Substitutions in a minibinder against L-rhamnose mutarotase

This site on L-rhamnose mutarotase from Bacteroidota mixes aromatic rings, prolines and leucines with glutamates and exposed loop backbone. A binder has to cover the nonpolar surfaces without stranding the polar groups between them, which need new partners if they lose their water.

Target sequence: MPTQRTCLALDLKDNDELIAQYEYFHQPEHIWPEIPRGIRAGGIVDMQIYRLGTRLFMIVETEEGIDLSTAFEAIGNMPLQAEWAAFMAGFQQRLTEAKPHEHWAEMKPVFMLTECLK

Starting minibinder, 68 residues: RNPLELHDEINNIVKAAPEMTPEERAEARAELEEILAELNEMEPDDEVVKLMIKFGKANLNYVLEELQ

The two are predicted to dock like this:
């Protein structure tokens, strides 16, 4: 199946212990098992989060044509997702660029190699 | 035990739950109740530890209902 990637940004609060705990809880052996289960059940093919300093970058892969904000809303209604979001908010800092309905701010594509080679 | 170890123990129970016998589920519920008592008795000053306790309880209470 063709897939699409969406890239999103979010900050962490500038505190070394909070950053370390954020990363700890995203390790496979420490994340709440319901979290990856709900993400997959909501239609996410894959999700990766990277950190540089206080900056987070997330790549979300879905099947083409999936409306990501609809998928995130559906995920948010699944078991423990709202609780996890509230928990993670203790470590996170919203970007001023985030729209009112966003927590993770969706990034605008600037360059797509394959589109340039078509 | 510290809050991180309690979180990990809850996670281990959740991962094992689909294959539990009724006797194992009863043991798991008893263990979760002990963990809840530990979390309730903690008196943290640290905001990070307060966060871990608050949401450890949220996770734990959901799991207790699932094991009923």
């Amino acid at each position: 199946m063709p897939t699409q990637r969406t890239c999103l940004a979010l900050d962490l609060k500038d505190n070394d212990e909070l950053i370390a705990q954020y990363e700890y809880f995203h390790q496979p052996e420490h994340i709440w098992p319901e979290i990856p289960r709900g993400i997959r059940a909501g239609g996410i093919v894959d999700m990766q989060i990277y950190r540089l300093g206080t900056r987070l970058f997330m790549i979300v892969e879905t099947e083409e044509g999936i409306d990501l904000s609809t998928a995130f809303e559906a995920i948010g209604n699944m078991p423990l997702q709202a609780e996890w979001a509230a928990f993670m908010a203790g470590f996170q800092q919203r970007l001023t660029e985030a729209k009112p309905h966003e927590h993770w701010a969706e990034m605008k594509p600037v360059f797509m190699l394959t589109e340039c080679l078509k | 035990r510290n809050p991180l170890e309690l979180h990990d123990e809850i996670n281990n129970i959740v991962k094992a739950a689909p294959e539990m016998t009724p006797e194992e589920r009863a043991e798991a519920r008893a263990e979760l109740e002990e963990i809840l008592a530990e979390l309730n008795e903690m008196e943290p000053d640290d905001e990070v530890v307060k966060l871990m306790i608050k949401f450890g309880k949220a996770n734990l209470n959901y799991v207790l209902e699932e094991l009923q």

All structures and binding outcomes here were computed, and experiments might show something different.

In the starting model, binder helix 1 lay against target Y24, F25 and the loop around W32. Binder helix 3 ran from target L18, across F87 and W32, to P79 and L80. Each trial was made on the working design, the best so far, and compared with it.

Trial 1, Y62D, greatly reduced predicted binding. The helix 3 tyrosine had rested against target E34, P79 and L80, whereas the variant could not be placed reliably. Trading a ring for a short acid near E34 probably lost packing and added repulsion. The starting design was retained.

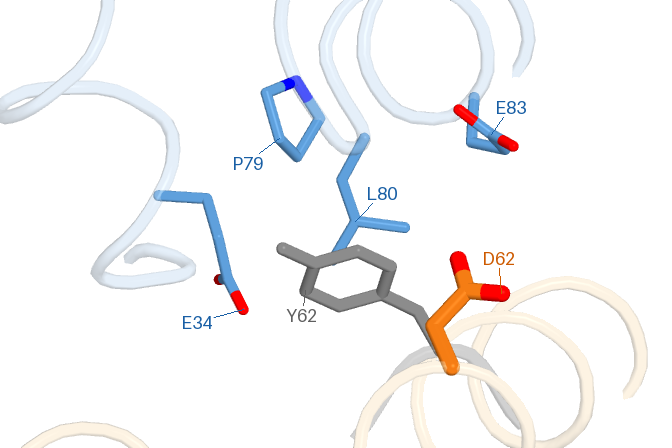
Y62D near target E34, P79, L80 and E83, with the old side chain gray, the new one orange and target residues blue. Here and below, any dashes link polar atoms that lie close in one sampled model; only those that persist from model to model count as bonds in the text.

Trial 2 combined F55P and N59Q, and predicted binding improved. In helix 3, proline kept the phenylalanine's contacts with target W32 and F87 but lost A86. The asparagine had only touched target W32, while the longer glutamine hydrogen-bonded to W32 and E34 and reached L80. Those bonds may explain the gain, though neither substitution was isolated. Both entered the working design.

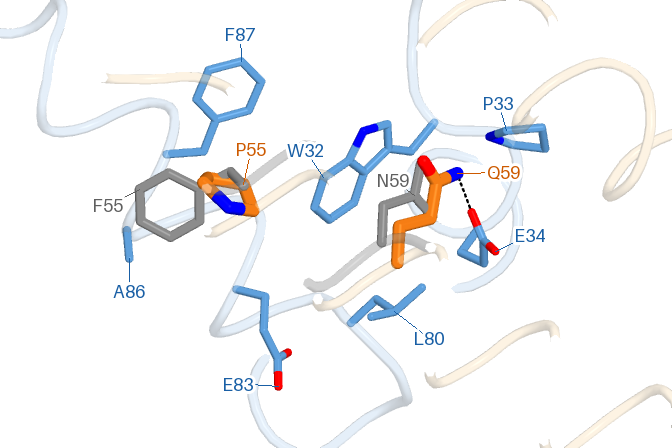
F55P and N59Q among target W32, E34, L80, A86 and F87.

Trial 3, L6G, left predicted binding essentially unchanged and was not adopted. Neither residue made lasting contact with the target from this helix 1 position.

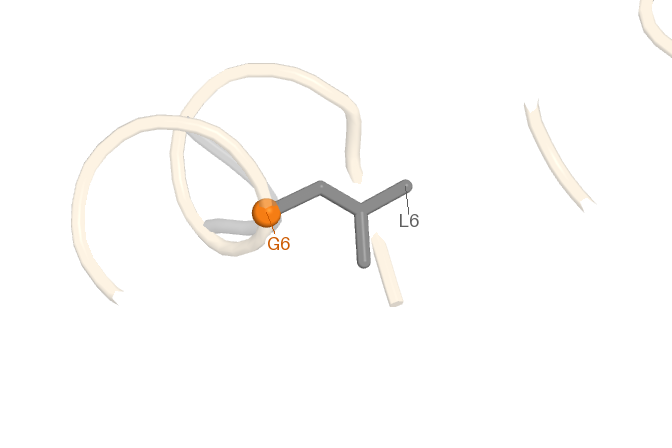
L6G, with no target residue near enough to draw.

In trial 4, H7Y had a negative predicted effect. The helix 1 histidine had touched target F25 and hydrogen-bonded to the H30 backbone. Tyrosine lay against F25 and W32 without that bond, suggesting that added aromatic contact did not make up for the smaller polar ring.

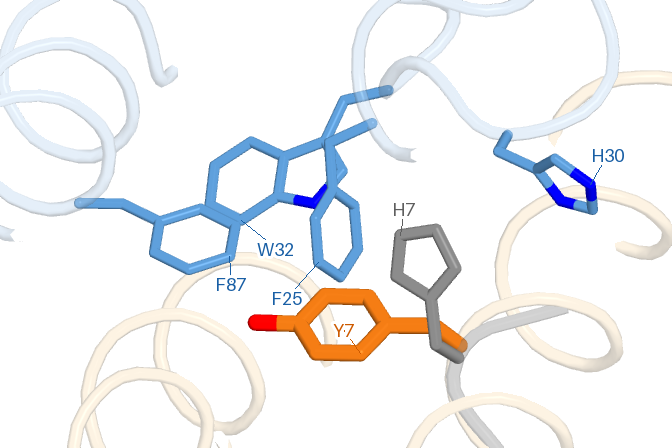
H7Y beside target F25, H30, W32 and F87.

Trial 5, D46A with N61G, was predicted to destabilize the complex. Alanine removed a binder loop charge close to the like-charged target E17 and formed no stable contact. Position 61 in helix 3 had none before or after. Relieving repulsion would ordinarily help, so the contacts did not explain the loss.

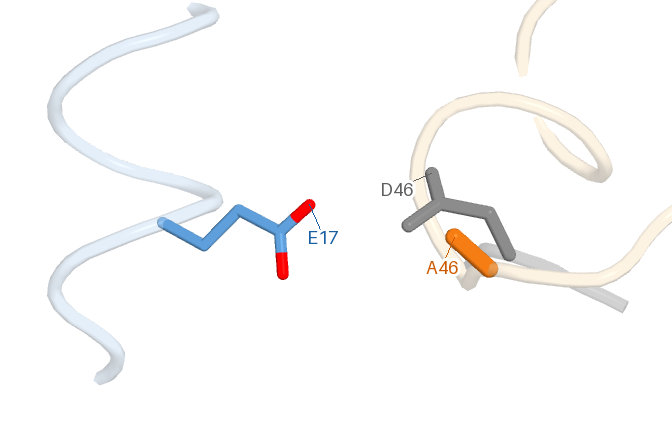
D46A near target E17.

Trial 6 brought together P3V, A17K and N61G, with a positive predicted effect. None of these helical positions steadily touched the target in either form. Elsewhere, binder H7, V48 and M52 gained contact with target F87, L18 and Q21, respectively, and H7 lost its bond to the target H30 backbone. The benefit was presumably indirect and could not be assigned to one substitution. All three were carried forward.

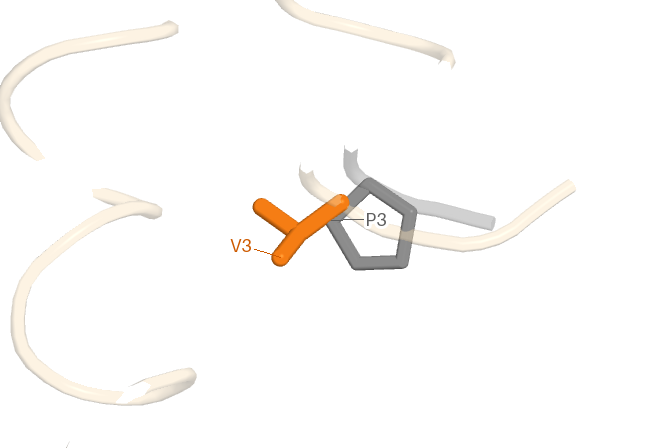
P3V, with no target residue within drawing range.

Trial 7, N11K, sharply reduced predicted binding. From helix 1, asparagine had hydrogen-bonded to the backbone of target H30 and I31. Lysine still touched target P33 but bonded to the E29 backbone instead. A short amide, able to donate and accept hydrogen bonds, apparently matched this loop better than a long amine.

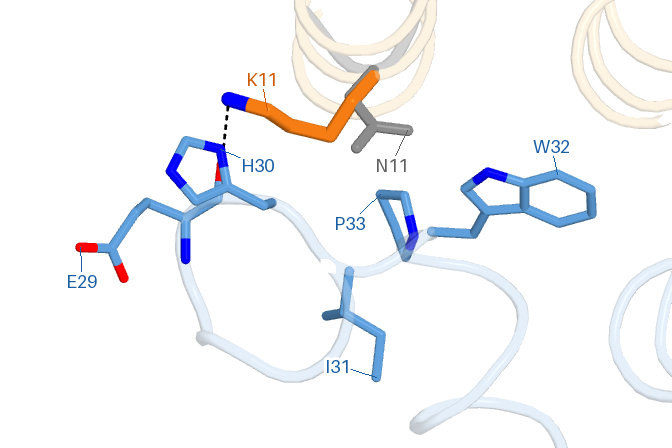
N11K alongside target E29 through P33.

Trial 8 paired L4F with N11L, and the predicted effect was strongly negative. In helix 1, phenylalanine kept the contact with target Q21 but lost Y24 and F25. Leucine at 11 touched target H30, W32 and P33, but its side chain could not bond to the backbone. Binder D8 also lost its bond to target H30. This fitted a need for the amide, although L4F may have contributed.

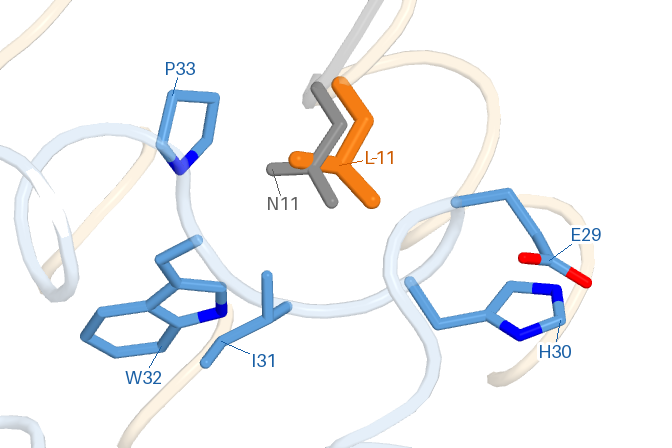
N11L alongside target E29 through P33.

In trial 9, V14I, P55N and Y62W reduced predicted binding. Isoleucine still met target P33, and asparagine still met W32 and F87. Tryptophan added target E34 to the tyrosine's P79 and L80 contacts, while binder Q59 lost its hydrogen bond to E34. The larger ring may have disturbed that bond, but the three effects were not separable.

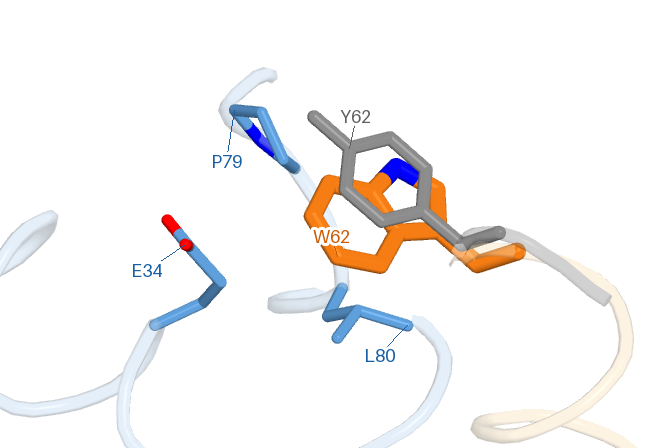
Y62W with target E34, P79 and L80.

Trial 10, L4A with Q59I, had a negative predicted effect. Alanine reached target Y24 but no longer Q21 or F25. Isoleucine preserved contact with target W32 and L80 while giving up the hydrogen bonds to W32 and E34. Either loss could have mattered, and a new bond from binder Y62 to target E34 evidently did not compensate.

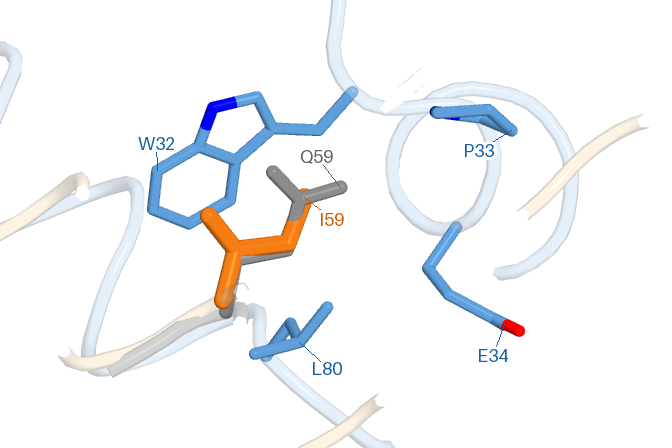
Q59I with target W32, P33, E34 and L80.

Trial 11 combined D46R, P55V and Q59W, which were predicted to destabilize the complex severely. No dependable binding geometry emerged, so new contacts could not be read. Arginine might have suited target E17, while tryptophan might have crowded the glutamine's place by target W32 and E34, but the cause remained unresolved.

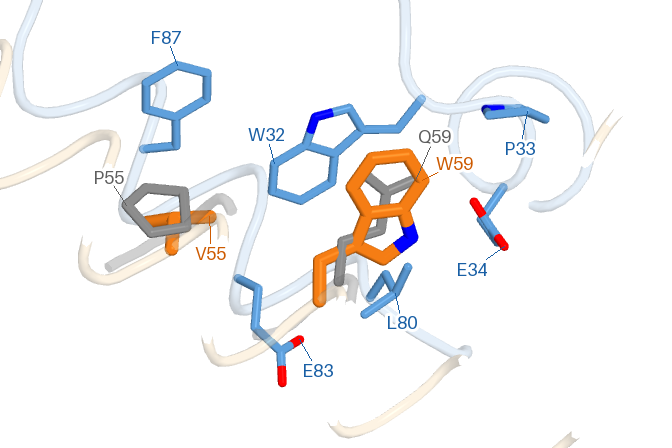
Q59W and P55V near target W32, E34, L80, E83 and F87.

In trial 12, A58G greatly reduced predicted binding. The alanine methyl had rested on target E83, which glycine hardly reached. Binder H7 and N11 also shifted their packing from target F87 and P33 to W32. The methyl may have helped seat helix 3, and glycine may also have loosened the helix.

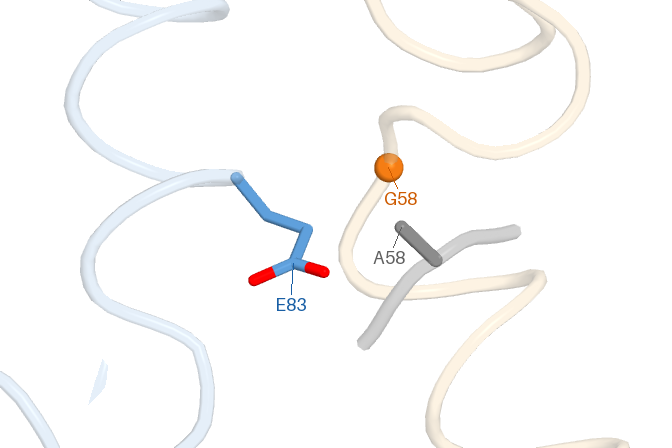
A58G opposite target E83.

Trial 13, P55M with A58H, reduced predicted binding. Methionine kept target W32 and F87 and added E83, which histidine also touched, while binder V48 lost target E17 and Q21. The added bulk may have shifted helix 3, though neither substitution could be blamed alone.

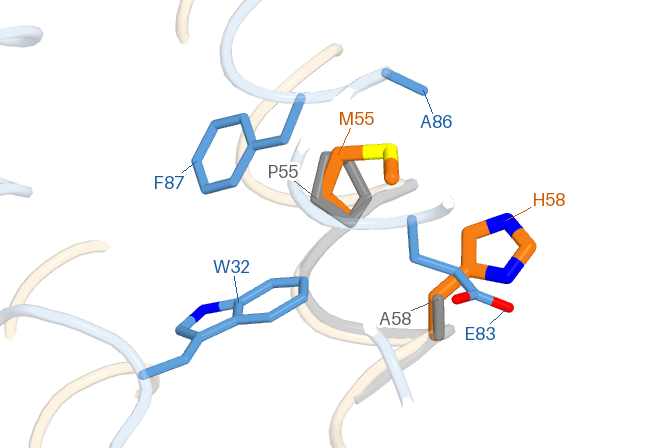
P55M and A58H with target W32, E83, A86 and F87.

For trial 14, Q59E, the predicted effect was strongly negative. The variant had no reliable placement. Glutamate is close to glutamine in shape, but it cannot donate a side-chain hydrogen bond to target E34 and would probably repel it.

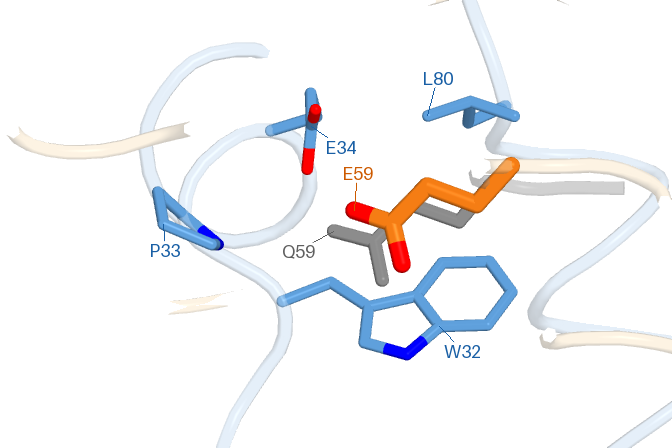
Q59E laid onto the earlier design's pose, with target W32, P33, E34 and L80.

Trial 15, Q59T, greatly reduced predicted binding. The bound arrangement was again uncertain. Threonine is neutral and polar, but was probably too short to bridge target W32 and E34 as glutamine had, suggesting that reach mattered as well as charge.

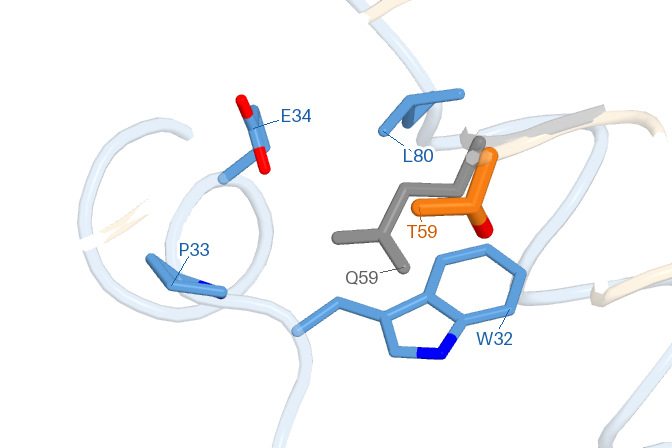
Q59T near target W32, P33, E34 and L80.

Trial 16 joined L4F, D46G and Q59F, and was predicted to destabilize the complex substantially. Binder F4 again lost target Y24 and F25, and glycine removed the charge near E17 without making steady contact. Binder F59 lay against target W32, P33 and L80 but lacked the glutamine's hydrogen bonds, and binder N11 lost its bond to the target I31 backbone. Several of these losses may have added up.

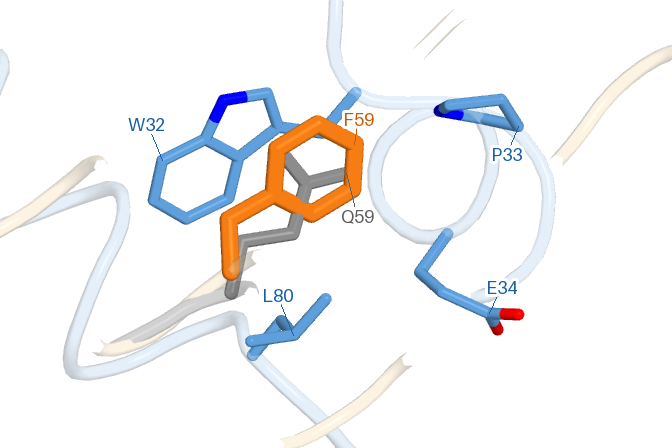
Q59F beside target W32, P33, E34 and L80.

Trial 17, L60A, was predicted to stabilize the complex and was kept. Neither residue at this helix 3 position steadily touched the target, but binder H7 gained contact with target W32, and binder V14 with target E34. The smaller side chain may have let the helices settle differently.

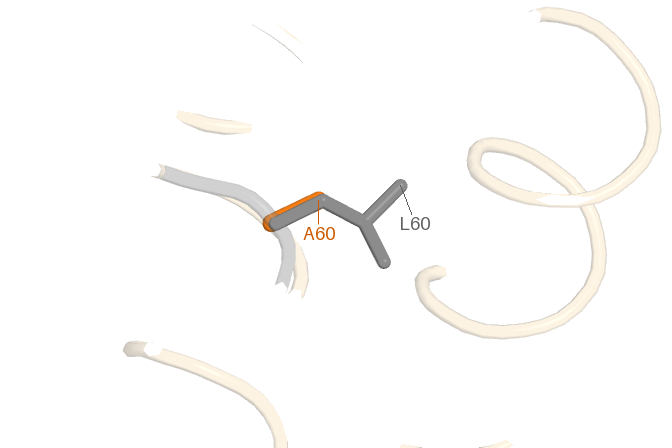
L60A, with no target residue close enough to show.

The best design overall carried P3V, A17K, F55P, N59Q, L60A and N61G. Its predicted binding was greatly improved over the start, and its interface was modelled with confidence.

Final sequence: RNVLELHDEINNIVKAKPEMTPEERAEARAELEEILAELNEMEPDDEVVKLMIKPGKAQAGYVLEELQ

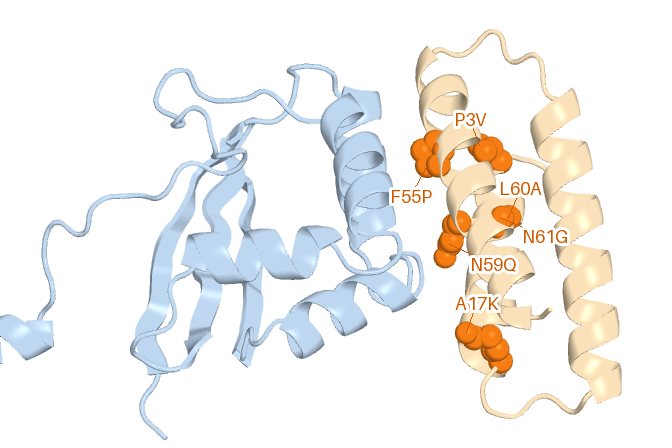
The whole final complex, with the target pale blue, the binder pale orange and side chains that differ from the start as orange spheres.

For this target, the predictions favored two neutral amides of suitable length: binder N11 bonding to the backbone of target H30 and I31, and binder Q59 bridging target W32 and E34. Around them, they favored a leucine at binder position 4 against target Y24 and F25, a histidine at 7 among F25, W32 and F87, an alanine at 58 on E83, and a tyrosine at 62 over P79 and L80. A compact proline at 55 suited target W32 and F87, though that position was never changed alone. Binder D8 supplied further hydrogen bonds, and V48, L51 and M52 nonpolar packing, all untested by substitution.

The predictions argued against lysine at binder position 11, tyrosine at 7, glycine at 58, threonine at 59 and acids at 59 or 62, near target E34. Combinations that made either amide hydrophobic or removed binder D46 also fared worse. Some predicted gains came from positions outside the interface, with both amides left in place.